A tyrosine on one helix of bacterial diamine N-acetyltransferase is the landmark of the site studied here, which stretches from that helix across neighbouring loops and strands. The binder is a nanobody, and both chains are numbered sequentially, without an antibody numbering scheme. Every structure and binding outcome below is a prediction, with no affinity measurement behind it.

Target sequence: MNVIFESENIVYVRPSFDLVLDYLEMVNDIDNVARFIGERSEPLTEQQEIDYIKDKMDNNATMFSMLEKGTNKFIGNIEFFNRVFEEAEWGIVITTSMQNKGYGTEALKRSVEYGFNELGLNRIYLGVYVNNPRAIHVYENCGFKEYERDDVDVFMEITKGE

Starting nanobody: QVQLQESGGGLVQPGGSLRLSCAASGFTFSFSSMSWVRQAPGEGREWVSGIYGNGGLTDYADSVKGRFTIARDNVKNTLYLLMDSLKSDDTAVYYCAKVHPGGSPHFLYFMSSWGQGTQVTVSS

Predicted starting complex, target first:
């Protein structure tokens, strides 16, 4: 797999059919992954995941799979989406076995740098469930500021040069 | 509490048109990505169309491109699906779904809340 960019402990590669089983294991972990990124999800089939990844590849989605340096173990995926003008939304999903190892913070910091310097963005924004205070804390510590919230979601952003 | 209520389904002949509506409440609608998802009898759920918050970009499944149009009214907190040139294969229950704010609107596992659905039947 071709490395597109890297951070201290992570290499970032394009989505690949070689990782389909890793993607499937990640998204089908209802308790540790799916409830933080969706709800009422039935387990996805292998074919559904293949179709999703093919769609991302065919549309040149700004999506990257994260692999741990040295081991090549799958960590998770990041994506910039809804890219309009010089703004984009950012998202991350980390597989259960790789959570709570600092990879989320590392990926976030590197993604902000990548978005501003390589993608030409001036604003990166995201949303997170109000009941995920750990993720909110990580975003705040990386310079994100809340700009809106409701009873369900917190919306946060970072602007280049601020 | 997030609430989504679909309406506008019904029986229509092939080649006909329908407009589905989804009334939303309990969240900041304008910031949220939204999707339409359908389920035919005996089949899994199939993503149909999505619309992003914060910019309003849209996307469609290949099976409905050029026939369906997704739209939103952020003043009325209402999502729409304009369905033209309907085919028998479009027969399904159509669900309105709120997308998790960190997720893409065209992938099912990012759907955080679902409506009860509205039946669309295309029959000659």
């Amino acid at each position: 797999m071709n490395v597109i960019f890297e951070s201290e402990n992570i290499v970032y590669v394009r989505p690949s059919f070689d990782l389909v089983l890793d993607y499937l294991e990640m998204v089908n972990d209802i308790d540790n992954v799916a409830r933080f990124i969706g709800e009422r999800s039935e387990p996805l089939t292998e074919q559904q995941e293949i179709d999703y990844i093919k769609d991302k590849m065919d549309n040149n989605a700004t999506m990257f799979s994260m692999l741990e340096k040295g081991t090549n173990k799958f960590i998770g995926n990041i994506e910039f989406f809804n890219r309009v003008f010089e703004e984009a939304e950012w998202g991350i999903v980390i597989t259960t076995s790789m959570q709570n190892k600092g990879y989320g913070t590392e990926a976030l910091k590197r993604s902000v740098e990548y978005g501003f310097n390589e993608l030409g963005l001036n604003r990166i924004y995201l949303g997170v469930y109000v009941n995920n205070p750990r993720a909110i804390h990580v975003y705040e510590n990386c310079g994100f500021k809340e700009y809106e919230r409701d009873d369900v979601d917190v919306f946060m952003e970072i602007t280049k040069g601020e | 509490q997030v609430q989504l209520q679909e309406s506008g389904g019904g029986l229509v002949q092939p080649g006909g048109s329908l407009r589905l509506s989804c009334a939303a409440s309990g969240f900041t609608f304008s910031f949220s990505s939204m999707s339409w998802v359908r389920q035919a009898p005996g089949e899994g759920r199939e993503w149909v169309s999505g619309i992003y918050g914060n910019g309003g970009l849209t996307d469609y499944a290949d099976s409905v491109k050029g026939r369906f149009t997704i739209a939103r009214d952020n003043v009325k907190n209402t999502l729409y699906l304009l369905m033209d040139s309907l085919k028998s294969d479009d027969t399904a229950v159509y669900y309105c779904a709120k997308v998790h704010p960190g997720g893409s609107p065209h992938f099912l596992y990012f759907m955080s809340s679902w409506g009860q659905g509205t039946q669309v039947t295309v029959s000659s």

Each round alters the template, meaning the best design so far. Both chains have a Y52: the target's is the helical landmark, and the binder's lies in CDR2.

What happens when CDR3 trades a ring for a small amide, F107→N?

Prediction: The variant scores level with the template, which stays. F107 rests against target L44, E49 and Y52, whereas asparagine keeps only Y52 and adds a hydrogen bond to it. That bond may offset the lost packing.

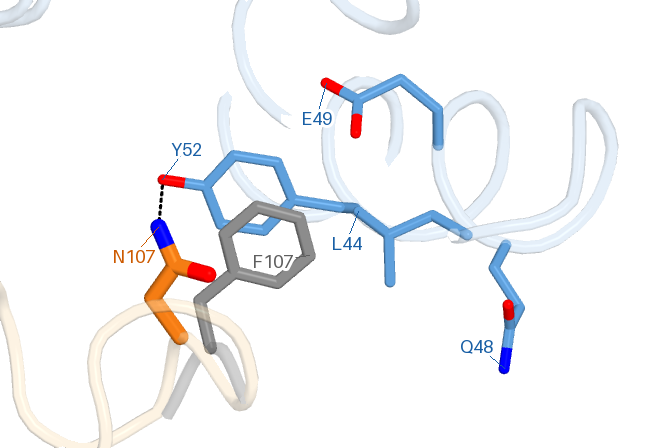
F107→N beside target L44, E49 and Y52, with the old side chain gray, the new one orange and target residues blue. Here and below, any dashes link polar atoms that lie close in one sampled model; the text follows the consensus of the predictions, so the two can differ.

How does a negative charge fare in CDR3, with S104→D?

Prediction: Predicted affinity holds steady, and serine is retained. A hydrogen bond to target K56 becomes a salt bridge, but the aspartate also lies near target E79, so attraction and repulsion may cancel.

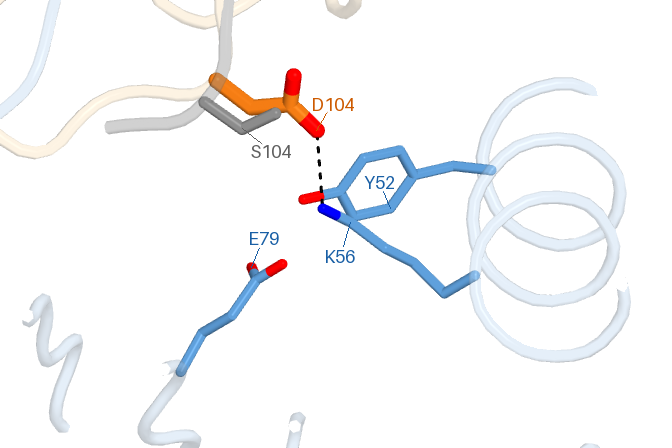
S104→D with target Y52, K56 and E79.

What follows from G103→I, Y109→I and M111→T together in CDR3?

Prediction: Binding is about as likely, by the model, and none is kept. I103 only grazes the target, I109 exchanges target V27 and I37 for Y52, and T111 loses a backbone hydrogen bond to target E39. New packing by binder F110 may compensate.

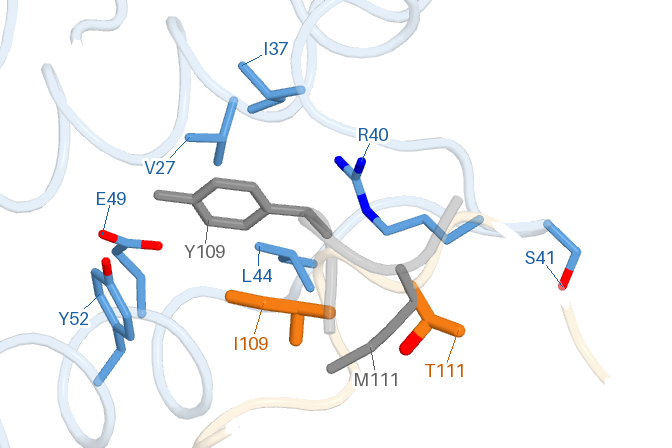
Y109→I and M111→T with target V27, I37, L44 and Y52.

Does adding a small side chain in CDR2, G53→S, matter?

Prediction: The model sees little difference, so glycine stays. Binder positions 53 and 54 both lose backbone hydrogen bonds to target N82, which suggests that these bonds are dispensable.

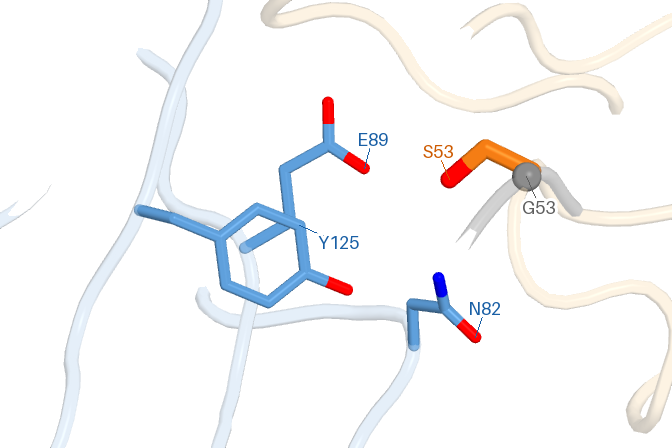
G53→S near target N82, E89 and Y125.

What does an added hydroxyl do in CDR3, with F107→Y?

Prediction: This substitution is predicted to boost binding and enters the template. The ring keeps target L44, E49 and Y52, reaches V27 and gains a hydrogen bond to E49. Adding a polar bond without giving up aromatic packing probably explains the gain, even though binder M111 loses its backbone bond to target E39.

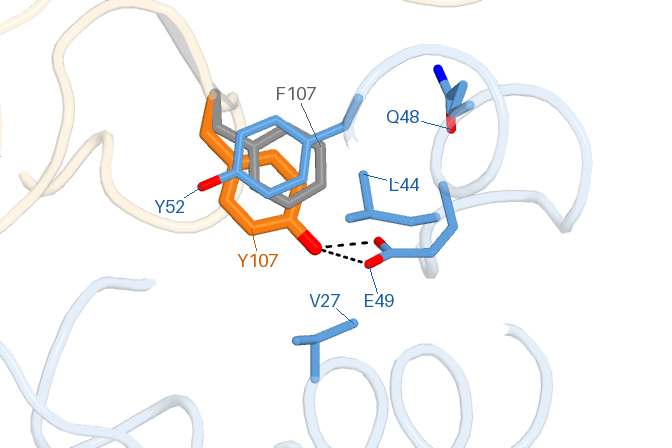
F107→Y among target V27, L44, E49 and Y52.

How is a larger ring received nearby, with Y109→W?

Prediction: The two designs score alike, and Y109 remains. Tyrosine now contacts target V27, A34 and I37. Tryptophan adds V33, R40, L44 and V93, plus a hydrogen bond to the V27 backbone. These contacts do not explain the lack of gain.

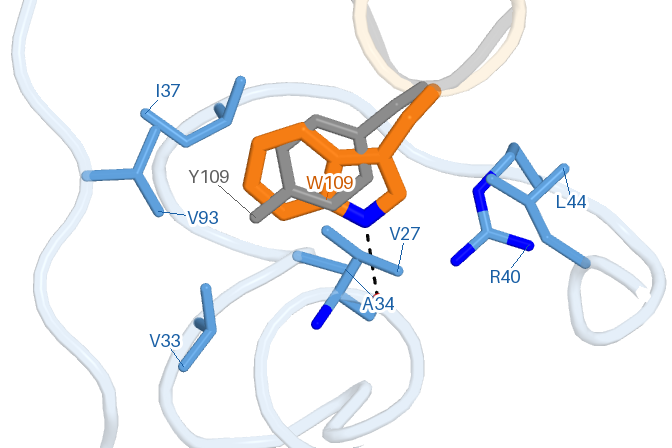
Y109→W with target V27, A34, I37, R40 and L44.

What comes of F27→S in CDR1 with H100→I and G102→K in CDR3?

Prediction: The variant is far less likely to bind, by the model, and is dropped. In the template, F27 skims target D150, H100 lies against target I37 and Y129, and the G102 backbone bonds to target E89. The variant cannot be placed reliably. Lysine might crowd a turn suited to glycine, but no single substitution can be blamed.

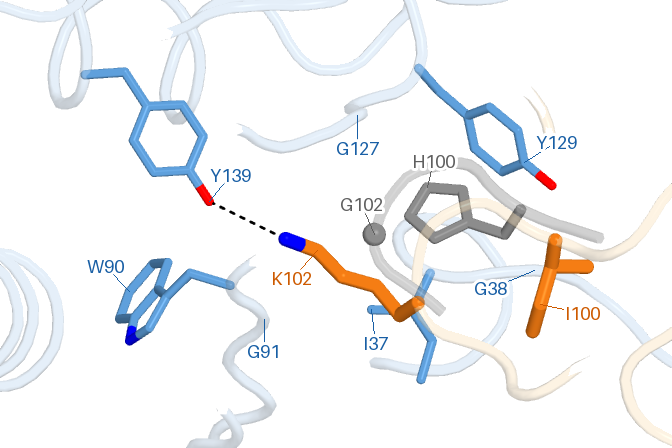
G102→K and H100→I with target I37, W90, G127 and Y129.

What about Y52→R in the binder's CDR2, paired with P101→V in CDR3?

Prediction: Predicted affinity decreases sharply, leaving the template unchanged. Binder Y52 normally leans on target F81 and N82, while P101 nestles against target G127, V128, Y129 and D153. The new complex is too uncertain to read, though losing the aromatic ring, the rigid proline or both could be responsible.

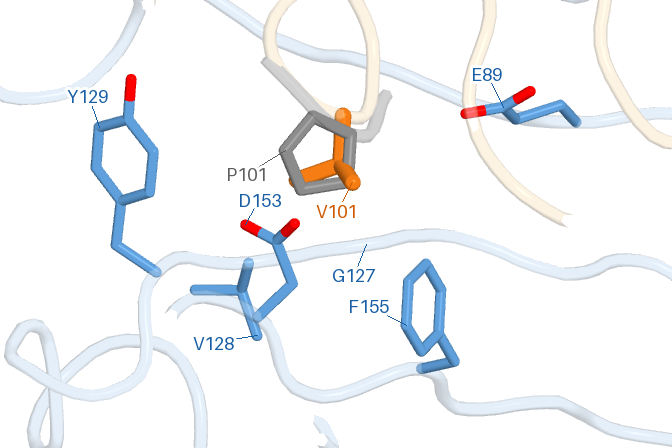
P101→V with target G127, V128, Y129 and D153.

How does CDR3 respond to Y107→V plus Y109→F?

Prediction: The pair scores below the template and is set aside. V107 retains only target Y52, losing V27, L44 and the bond to E49, while F109 keeps its predecessor's partners and adds target R40. The short valine is the likelier cause, although it is not tested alone.

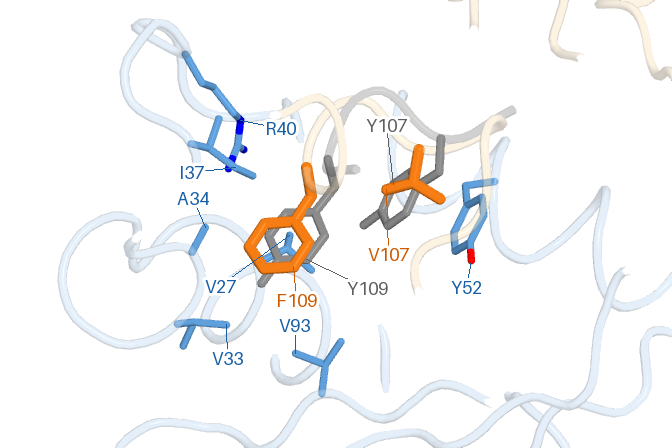
Y109→F and Y107→V with target V27, I37, R40 and Y52.

Where do G53→D in CDR2 and L108→D and Y109→M in CDR3 lead?

Prediction: This design is expected to be a weaker binder and is not kept. D53 bonds to target N82 but sits near the like-charged E89. D108 gives up leucine's contact with target L44, and M109 shifts from target V27, A34 and I37 to L44 and Y52. Charge repulsion and lost hydrophobic contact may both contribute.

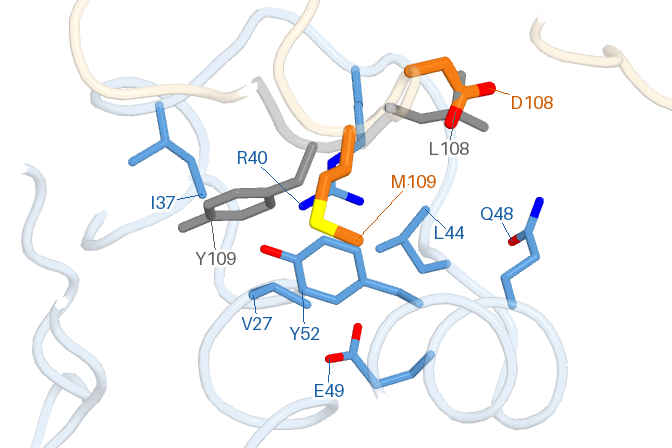
Y109→M and L108→D with target I37, R40, L44 and Y52.

What if a CDR3 side chain is trimmed, H100→A?

Prediction: Predicted affinity increases, and A100 joins the template. Histidine touches target I37 and Y129, while alanine keeps Y129. Elsewhere, binder N54 gains a hydrogen bond to target Y147, and binder G102 loses its bond to target E89. A methyl group may let the loop settle more comfortably than a bulky polar ring does.

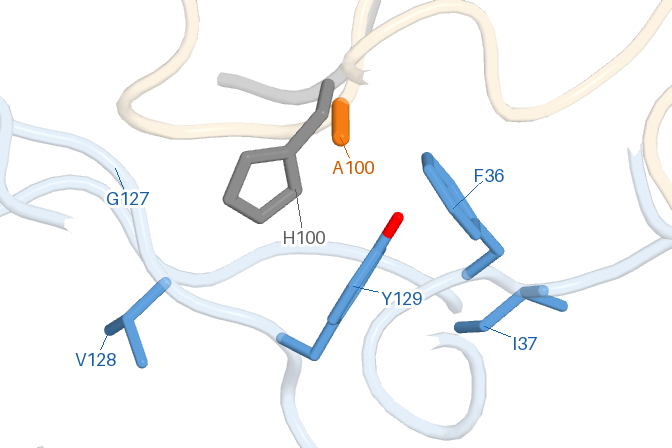
H100→A beside target F36, I37 and Y129.

What is the effect of F31→W and S32→D in CDR1 with Y52→S in CDR2?

Prediction: The trio scores far below the template and is discarded. Beforehand, F31 meets target E148 and F155, S32 brushes target D153 and F155, and binder Y52 covers target F81 and N82. No dependable arrangement emerges afterwards. An acid near D153 may be unwelcome, and both rounds that remove binder Y52 fare badly, though neither isolates it.

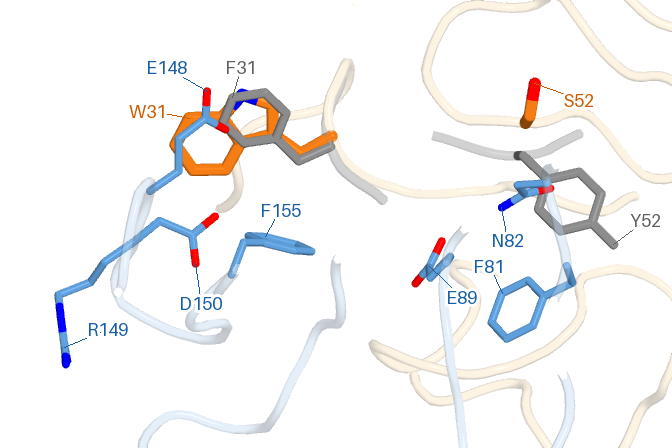
F31→W and Y52→S with target F81, N82, E148 and F155.

Does a nonpolar swap at the end of CDR3, S112→V, change anything?

Prediction: Expected binding is much the same, so serine stays. Both residues make only glancing contact with target I37, G38, E39 and Y129, which probably leaves valine little to bury. Binder D59 also comes near the like-charged target D55, at no evident net cost.

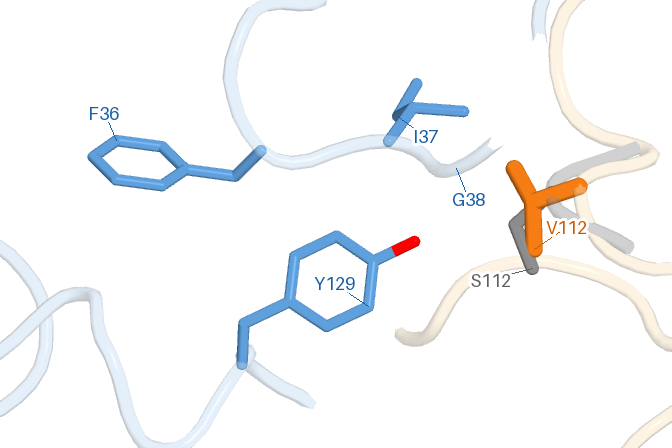
S112→V near target I37, G38 and Y129.

And its neighbour in CDR3, M111→W?

Prediction: Tryptophan is predicted to diminish binding and is not adopted. Methionine has no lasting target contact, and tryptophan merely brushes target E39. Binder Y109 loses target V93, while binder H106 gains a bond to target D55. The cost may be indirect, with the bulky ring disturbing the loop.

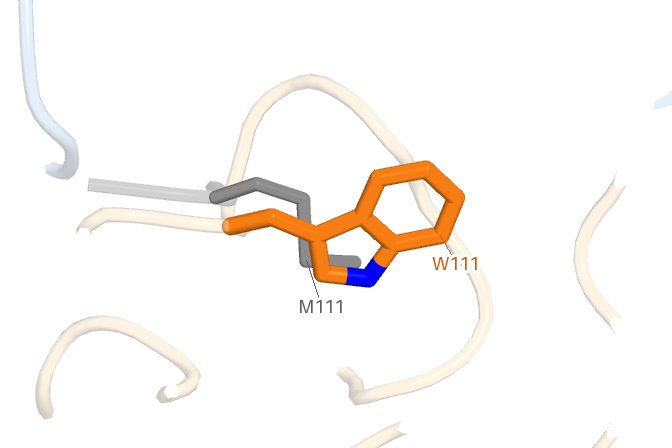
M111→W, with no target residue close enough to be drawn.

What results from F27→Y and F31→M in CDR1 with S112→Y in CDR3?

Prediction: The variant scores on a par with the template, which stands. Position 27 remains peripheral, and M31 adds target Y147 to E148 and F155. Y112 settles against target Y129 and V152 and forms a backbone bond with I37. Once again, extra contacts bring no clear predicted benefit.

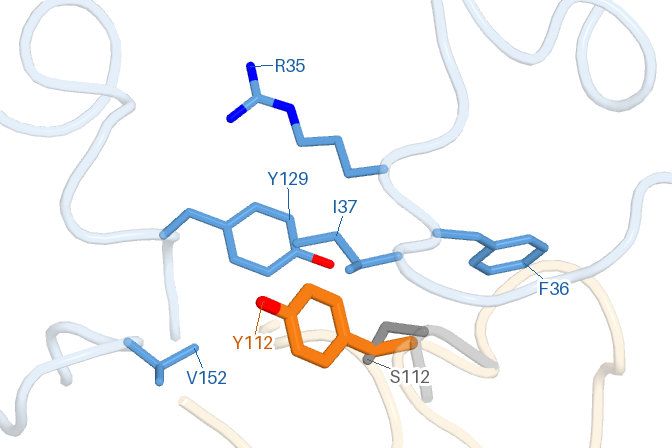
S112→Y with target I37, Y129 and V152.

How do F31→L in CDR1 and G103→R and M111→G in CDR3 fare together?

Prediction: The design is more likely to bind, by the model, and all three carry forward. L31 preserves contact with target E148 and F155. Where glycine only skimmed target F81, R103 reaches I37 and bonds to the I92 backbone. G111, like methionine, has no steady partner, while binder L108 gains target E49 and Y52. Arginine's reach or a freer loop could help, but the credit cannot be divided.

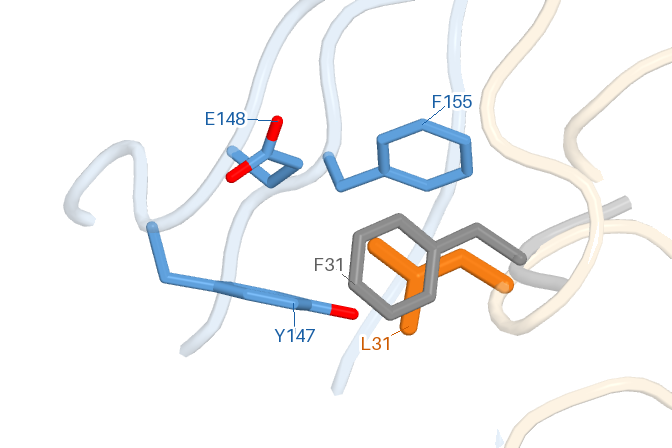
F31→L against target Y147, E148 and F155.

What happens when G55→T in CDR2 accompanies Y109→W in CDR3?

Prediction: The pair scores above the template and replaces it. Glycine has no stable target contact, whereas T55 lies against target N82 and V84 and hydrogen-bonds to N82. Binder N54 trades its bond to N82 for one to target Y125, and position 109 moves from target I37 and Y52 to L44 and Q48. Tryptophan alone was neutral earlier, which hints at threonine, but the template has changed since then.

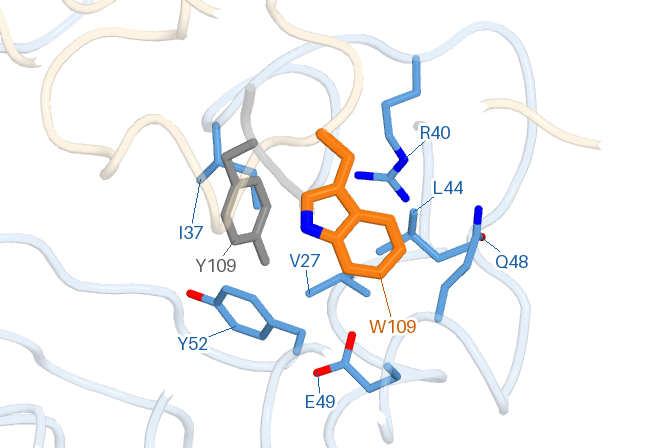
Y109→W with target I37, L44, Q48 and Y52.

The best design overall carries F31→L, G55→T, H100→A, G103→R, F107→Y, Y109→W and M111→G. It is expected to be a far stronger binder than the start, and its interface is modelled with confidence.

Final sequence: QVQLQESGGGLVQPGGSLRLSCAASGFTFSLSSMSWVRQAPGEGREWVSGIYGNTGLTDYADSVKGRFTIARDNVKNTLYLLMDSLKSDDTAVYYCAKVAPGRSPHYLWFGSSWGQGTQVTVSS

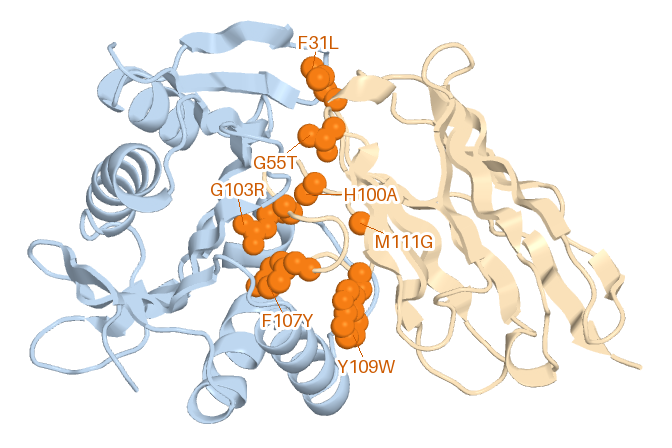
The whole final complex, with the target pale blue, the binder pale orange and side chains that differ from the start as orange spheres.

Against this target, the predictions favor an aromatic CDR3 face, with binder Y107, W109 and F110 covering target V27, R40, L44, Q48 and Y52. Tyrosine at 107 and a small alanine at 100, beside target Y129, have the clearest support because each helps on its own. Leucine at 31, threonine at 55, arginine at 103, tryptophan at 109 and glycine at 111 are favored only as parts of combinations.

The predictions also favor keeping binder P101 against the strand bearing target Y129, and the binder's aromatic Y52 against target F81 and N82. Binder K98 pairs with target D153 and binder T28 bonds to target D150, though neither is tested. Avoid tryptophan at 111 and, on evidence from grouped substitutions, be wary of valine at 107, lysine at 102 and acids at 32, 53 or 108. Additional contacts alone do not ensure higher predicted affinity.